# Refining an antibody Fv against 8-oxo-dGTP diphosphatase

The starting design is an antibody Fv facing an 8-oxo-dGTP diphosphatase from Planctomycetia, possibly one domain of the full protein. Every structure and outcome here is computed, with nothing measured in the laboratory.

Target: MPNRHEPSPPVHFPPGSPNPRGRRGVVAIILRENHFLVIRRSQFVSAPGLLCFAGGGIEAGESESEALVREMREELALEVLPGERVWQSVTAWGTQLAWWTAEIPAESTPVPNPAEVEEVLWLPASELRIRAGMLPSMPQFLDAWSAGHLKLPISPH

Starting design: VH: EVHLVESGGALVKPGGSLKLSCAASGFNLSSYPTSWVRQTPDKRLEWVATITGGGAYKYYPDSVKGQFTISRDNAKNTLYLQMSSLKSEDTAMYYCSISLSDDESYWGQGTSVTVSS VL: DVLMTQTPLSLPVSLGDQASISCKSSQSVTPRSWTNDLEWYLQKPGQSPKLLVYKISNRASGVPDRFSGSGSGTDFTLKISRVEAEDLGTYYCFQPLEESGAFGGGTKLEIK

Backbone model:
Amino acid sequence: MPNRHEPSPPVHFPPGSPNPRGRRGVVAIILRENHFLVIRRSQFVSAPGLLCFAGGGIEAGESESEALVREMREELALEVLPGERVWQSVTAWGTQLAWWTAEIPAESTPVPNPAEVEEVLWLPASELRIRAGMLPSMPQFLDAWSAGHLKLPISPH
Amino acid sequence: EVHLVESGGALVKPGGSLKLSCAASGFNLSSYPTSWVRQTPDKRLEWVATITGGGAYKYYPDSVKGQFTISRDNAKNTLYLQMSSLKSEDTAMYYCSISLSDDESYWGQGTSVTVSS
Amino acid sequence: DVLMTQTPLSLPVSLGDQASISCKSSQSVTPRSWTNDLEWYLQKPGQSPKLLVYKISNRASGVPDRFSGSGSGTDFTLKISRVEAEDLGTYYCFQPLEESGAFGGGTKLEIK
């Protein structure tokens, strides 16, 4: 359905929080049979070896959904269909992260780009809650989900 | 004009507690991530806490996690650092710091904390 | 945690000399594109630190063009093409990471 200047209900985030370093990123929430697509960060990126969802920076002139598609191609050789922006978070230095659901074809197999991704894991929420070695944004996401600040097609409990 | 003024530094005994303040003017603290950074006597700088704009998240290095708490009073436009169980290695000049944009970084003058028996 | 190693610790110069300061990260900072960030600060005697360079190579507002930052991966450099008296002080690199931040140990730029 075309956009007619009546916007989708806004994703509430504290009033357009300033972004002093001008950095914005996207995070992909990909679910298959109640398991999340999780990456282990390579030794060539910050926070090496830690687990997170796939994602990356939004480039100049790029929409959030365009960045999501590009990053999934670059990191995992995946062609994703963007879903919805379901959550927003801010890192320690003010980077604004937009969290998007995304779908992949049933037969898709992620192929890690070793420059950025060491391995791919499919993990249920219960394992994410107890695993050591996650980026702090991961427990923040899980807490927000449990508190009802974002909705997914599976129960947070 | 953007201005940050730290206060509350003191001489304290090991195991003691102290609350530092950073009064901000020229902008609203509530809109920006703000940080505490300390400088030890050997002149090394160490980041010790950040609170996000809106206040939803607080970040600390492992060295002070569970010992320091950052907070903010929006009505007073003031940032705080609550320190407990102080040790001699916490002796430092404590600065508050903010970035308003990529190229606009502001630091206060610092407030001195000495932990000594 | 990331360790940022600066060399040299002390850099004596004559006015008008070129100066070069190295900062090396214990971890690569090659992108994810949002995390490729490295800053340089100058702390003049009796003052708090002030930003010189952000995002590796961009000079902060009011910083003279004799300052230039460069680097990638784990290795970063700040160069001063002609040192002036106002440049004296201690230089720190800083790496803002997603949930943390790390300063280098400092390099004192001083007159011979």

Binder residues are marked HC (heavy chain) or LC (light chain) and numbered sequentially along each chain, not by an antibody scheme. Unmarked residues belong to the target.

CDR-H2 lies along the target strand carrying W87, V90 and T91. Just beyond it, target W93 meets CDR-L3 and the framework residue HC W47. CDR-H1 and CDR-H3 touch the target loop around P20, while LC E39 and LC D37 pair with target R21 and R23. CDR-L1 also reaches toward target G55 and E75.

## Step 1: HC P to F at position 33, HC Y to M at position 57, LC R to L at position 32

This variant ranks far worse than the start. Originally, HC P33 rests on target P20, HC Y57 lies against W87 and Q140, and LC R32 forms a salt bridge with E75. Leucine cannot keep that bridge, but without a reliable new pose, no single mutation can be blamed.

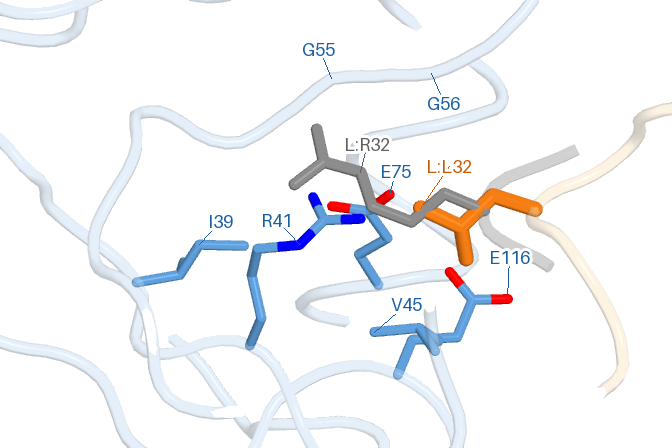
LC R to L at position 32 near target R41, G55 and E75, with the old side chain gray, the new one orange and target residues blue. Dashes in these pictures mark polar contacts in a single prediction; a bond that most other predictions lack is treated as absent in the text.

## Step 2: HC T to F at position 52, HC D to N at position 102, LC F to W at position 94

The combination is predicted to be severely damaging. HC T52 normally touches target V90, HC D102 sits against P20 and R21, and LC F94 meets W93. Larger rings might crowd the interface, and asparagine removes a charge beside an arginine, though the variant's placement is too uncertain to tell.

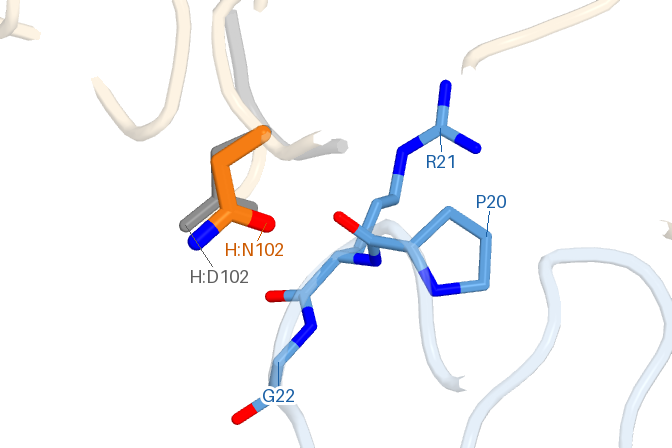
HC D to N at position 102, overlaid on the earlier pose, with target P20, R21 and G22.

## Step 3: HC S to E at position 99, LC S to W at position 100

The design ranks worse. HC S99 in CDR-H3 only grazes target P20 and R21, while LC S100 in CDR-L3 hydrogen-bonds to W93 through its backbone. Burying a charge or a bulky ring here could be costly, but no dependable pose emerges.

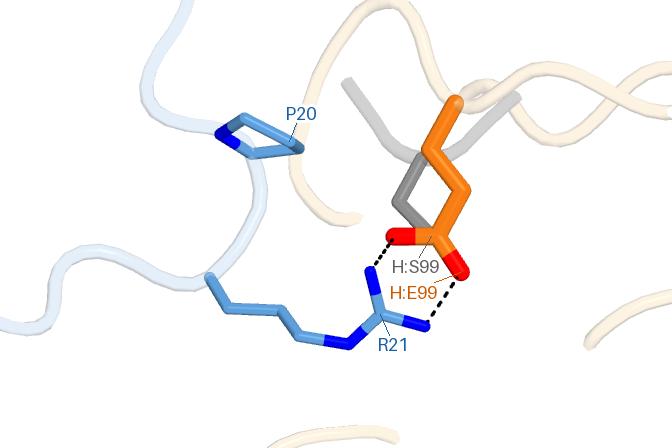
HC S to E at position 99, with target P20 and R21.

## Step 4: LC T to N at position 30, LC P to R at position 96

These mutations are predicted to be tolerated, without gain, so the start stays. LC N30 settles against target V45, and LC R96 keeps the proline's contact with W93. The pose shifts, and HC D102 trades its backbone bond to P20 for a salt bridge with R23, so gains may offset losses.

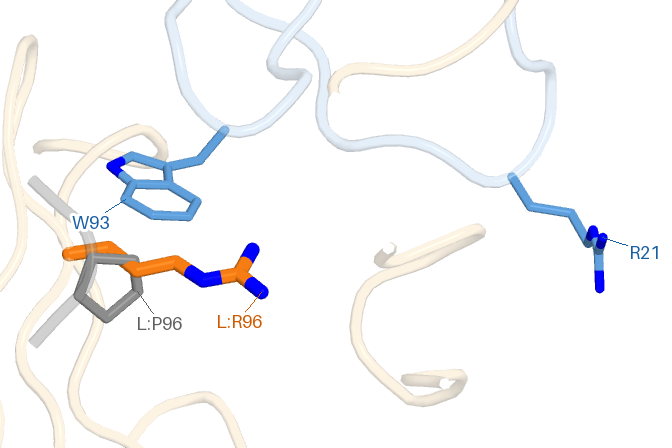
LC P to R at position 96, with target R21 and W93.

## Step 5: HC P to I at position 33, HC S to D at position 101, LC R to K at position 32

The trio is predicted to be damaging. It replaces the proline on target P20, charges a CDR-H3 position that skims the same residue, and shortens the side chain paired with E75. Lysine stays positive, but the binder cannot be placed with confidence and the cause remains open.

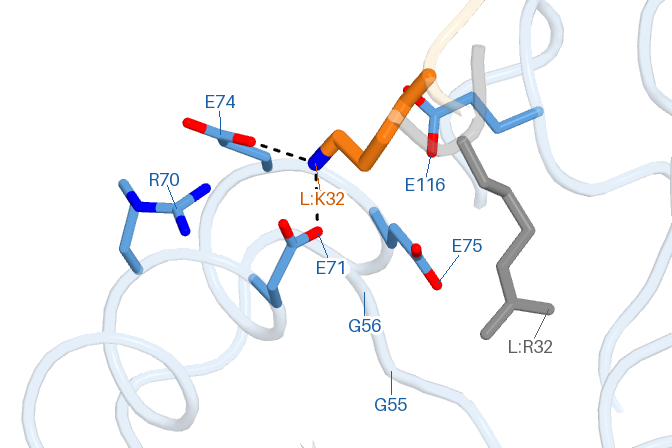
LC R to K at position 32, with target E74, E75 and E116.

## Step 6: HC Y to S at position 57, LC P to N at position 31

This pair ranks better and becomes the best design so far. HC S57 gives up the tyrosine's packing on target W87 and Q140 for a hydrogen bond to Q140. LC N31, like the proline, hardly reaches E116, and LC P96 gains contact with R21. The new bond may help, although neither mutation is tested alone.

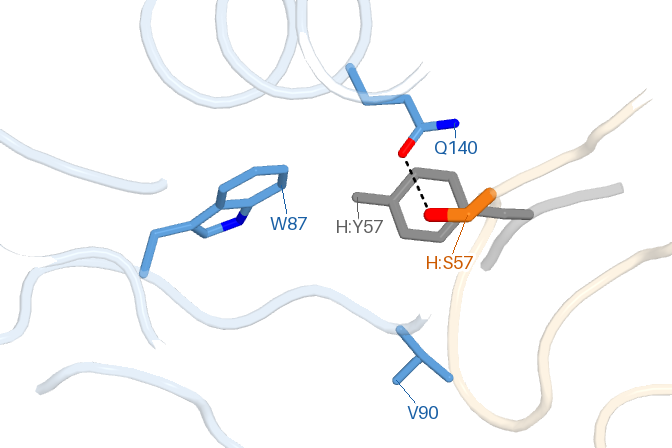
HC Y to S at position 57, with target W87, V90 and Q140.

## Step 7: HC D to G at position 103, LC E to D at position 98

Against the step 6 design, this ranks worse. In that design LC E98 forms a salt bridge with target R41, whereas the shorter aspartate lies against T91 and bonds backbone to backbone with A92. Lost reach may matter. HC position 103 has no lasting target contact either way, but glycine could loosen CDR-H3.

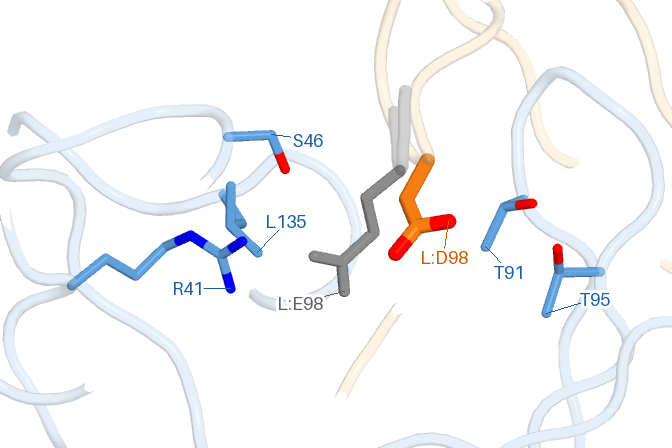
LC E to D at position 98, with target R41, T91 and T95.

## Step 8: LC D to E at position 37, LC K to Y at position 55

Heavy damage is predicted, and the pose becomes unreliable. LC D37 had paired with target R23, while LC K55 in CDR-L2 had bonded to the backbone of R21. Tyrosine removes a like charge near R23, yet this polar network may depend on side-chain length as well as charge.

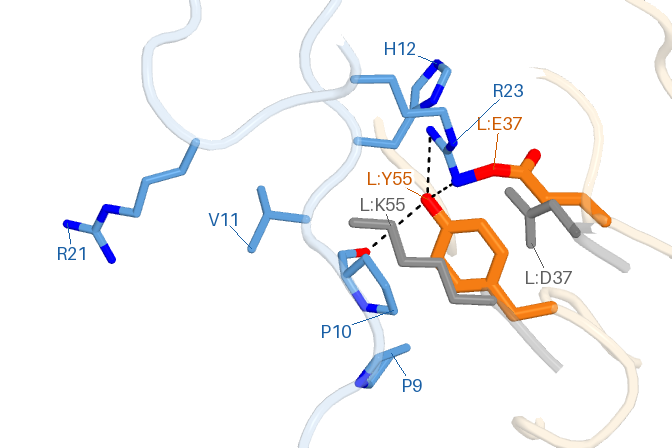
LC K to Y at position 55 and LC D to E at position 37, with target R21 and R23.

## Step 9: HC Y to D at position 59, LC R to T at position 32, LC E to Y at position 99

The result ranks far worse, with no trustworthy pose. In the best design so far, HC Y59 bonds to target Q140 and the V90 backbone while covering T91, A92 and P136. LC R32 pairs with E75, and LC E99 bonds to S137. Disturbing all three sites together may remove too much support.

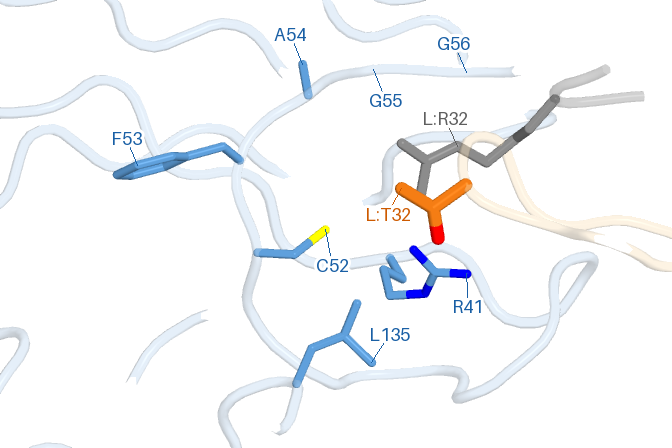
LC R to T at position 32, overlaid on the earlier pose, with target R41, G55 and G56.

## Step 10: LC R to F at position 32, LC L to I at position 97

The ranking is essentially unchanged, and neither mutation is kept. LC F32 lies on target G56, giving up the E75 salt bridge but also the like-charge approach to R41. LC I97 loosens the leucine's contact with S46. The bridge therefore looks dispensable, which cautions against blaming earlier losses on its removal.

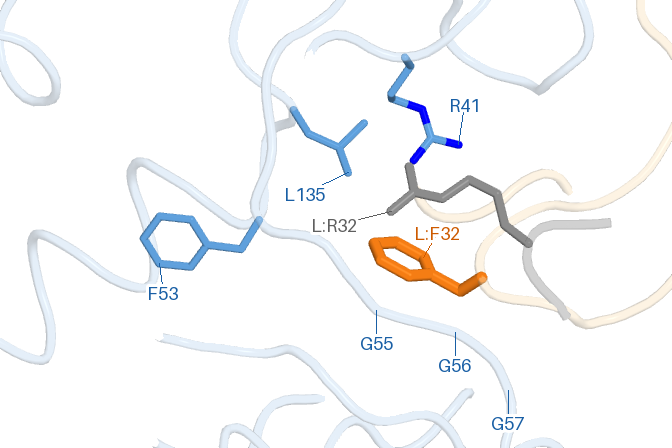
LC R to F at position 32, with the old binder overlaid on the new pose, near target R41, G55 and G56.

## Step 11: HC Y to Q at position 59, LC Q to M at position 27

This variant ranks far worse and finds no convincing placement. LC Q27 had rested on target S46 and P48. Glutamine at HC position 59 can still form hydrogen bonds, but lacks the ring that covers T91, A92 and P136. Together with step 9, this suggests the tyrosine matters, though neither step isolates it.

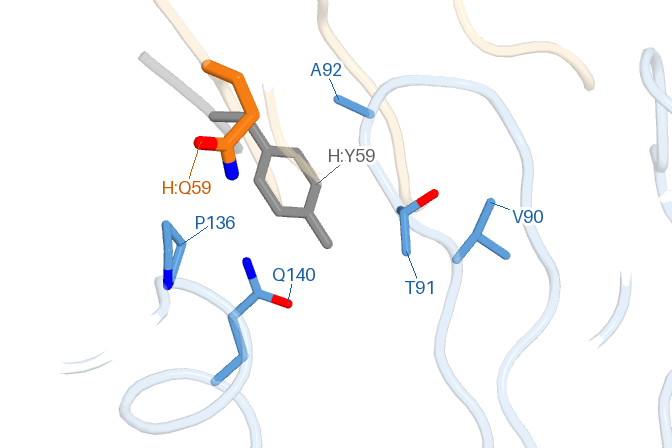
HC Y to Q at position 59, with target V90, A92, P136 and Q140.

## Step 12: LC E to R at position 99, LC G to R at position 101

The two arginines are predicted to be strongly damaging. LC E99 had lain along target L135, P136 and S137, bonding to the serine's backbone and side chain, while LC G101 just brushed W93. Lost hydrogen bonds or crowding are plausible causes, but the new pose is too uncertain to say.

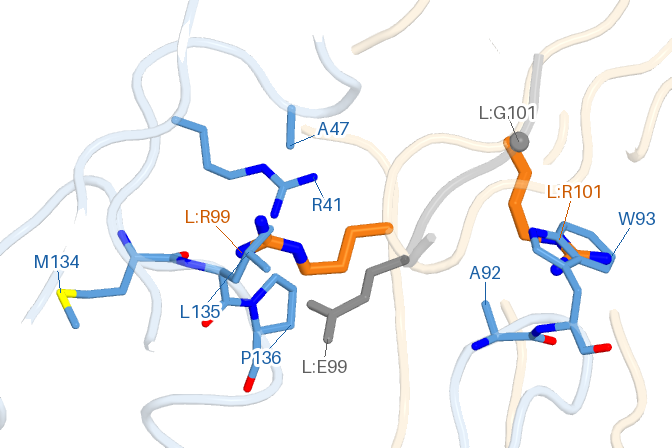
LC E to R at position 99 and LC G to R at position 101, overlaid on the earlier pose, with target W93, L135 and P136.

## Step 13: LC V to W at position 29, LC P to I at position 96

Both are predicted to be tolerated together, without displacing the best design so far. LC W29 stays at the rim, skimming target F44, and LC T30 gains a bond to that residue's backbone. LC I96 meets R21 and W93 as the proline does, so this position appears accommodating.

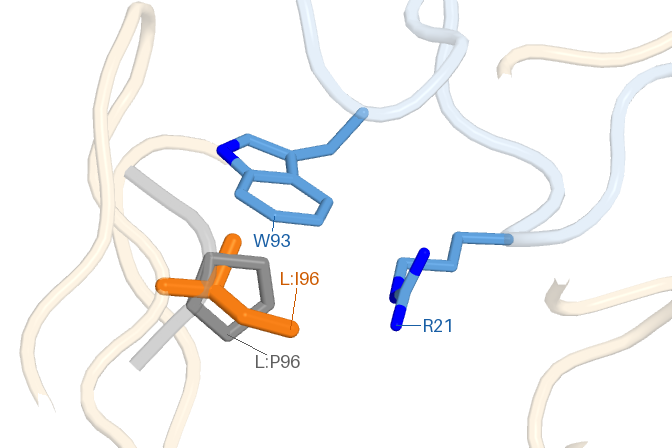
LC P to I at position 96, with target R21 and W93.

## Step 14: LC W to Y at position 34, LC G to V at position 101

This design ranks worse. LC W34 had lain against target G25 and G57, whereas in a shifted pose the tyrosine meets V27, C52, L97 and L135 and bonds to the F53 backbone. LC V101 touches W93. The HC loses contacts with P18, P136 and Q140, which may outweigh these gains.

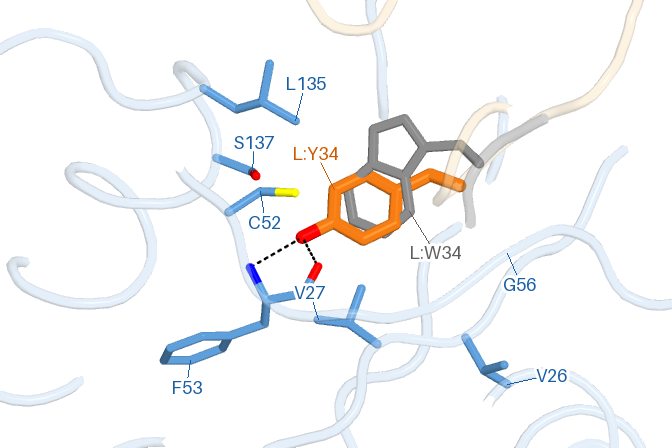
LC W to Y at position 34, with the old binder overlaid on the new pose, near target V27, C52 and F53.

## Step 15: HC T to A at position 52, HC S to F at position 57, LC P to K at position 96

The set is predicted to be advantageous and is carried forward. HC F57 exchanges the serine's hydrogen bond for packing across target W87, S89, V90 and Q140. HC A52 still touches V90, and LC K96 keeps W93 but leaves R21. HC Y59 loses its bond to Q140, and LC E39 and LC K55 lose theirs to R21.

Broader packing may compensate, with alanine perhaps making room for the ring. Since serine had improved on tyrosine alongside another mutation, an aromatic ring alone cannot be credited.

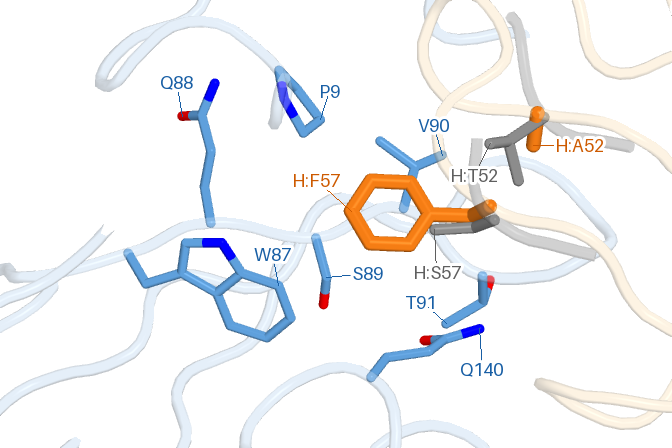
HC S to F at position 57 and HC T to A at position 52, with target W87, S89, V90 and Q140.

## Step 16: HC G to E at position 55, HC S to L at position 99

This ranks better than the step 15 design, and both mutations are kept. HC L99 reaches target W93, where the serine had no stable contact. HC position 55 in CDR-H2 stays clear of the target before and after. Nonpolar packing against the tryptophan is the likelier explanation, though the two effects are not separated.

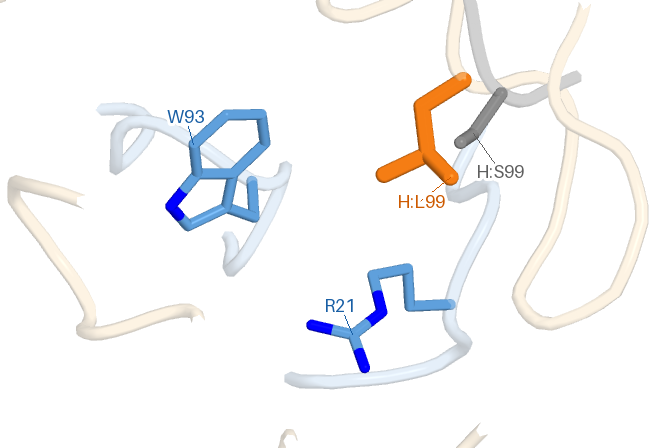
HC S to L at position 99, with target R21 and W93.

## What this target wants from a binder

The step 16 design is the best overall, ranking far better than the start with a confidently predicted interface. It carries HC A52, E55, F57 and L99, plus LC N31 and K96.

Final design: VH: EVHLVESGGALVKPGGSLKLSCAASGFNLSSYPTSWVRQTPDKRLEWVATIAGGEAFKYYPDSVKGQFTISRDNAKNTLYLQMSSLKSEDTAMYYCSILLSDDESYWGQGTSVTVSS VL: DVLMTQTPLSLPVSLGDQASISCKSSQSVTNRSWTNDLEWYLQKPGQSPKLLVYKISNRASGVPDRFSGSGSGTDFTLKISRVEAEDLGTYYCFQKLEESGAFGGGTKLEIK

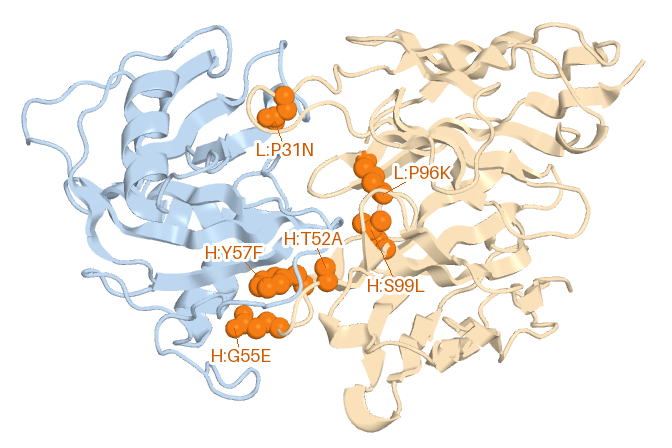
The final complex, with the target pale blue, the binder pale orange and side chains that differ from the start as orange spheres.

The predictions favor enclosing target W93 with nonpolar surface, supplied by HC P33, W47 and L99 and LC F94, with backbone hydrogen bonds from CDR-L3. LC position 96 also touches it and accepts varied side chains. Along the neighboring target strand, they favor small HC A52 beside aromatic HC F57, with HC Y59 providing both a ring and a bond to the V90 backbone.

Acidic side chains suit the surrounding polar sites: LC D37 and HC D102 at the target's R21 and R23 loop, LC E98 at T91 and T95, and LC E99 at S137. LC W34 covers G25 and G57. LC R32 pairs with E74, E75 and E116, although phenylalanine is tolerated there.

The predictions discourage replacing HC P33, HC Y59 or LC E99, adding bulk at LC positions 100 and 101, and altering LC D37 and K55 together. Each warning comes from combined mutations, so the individual costs remain uncertain.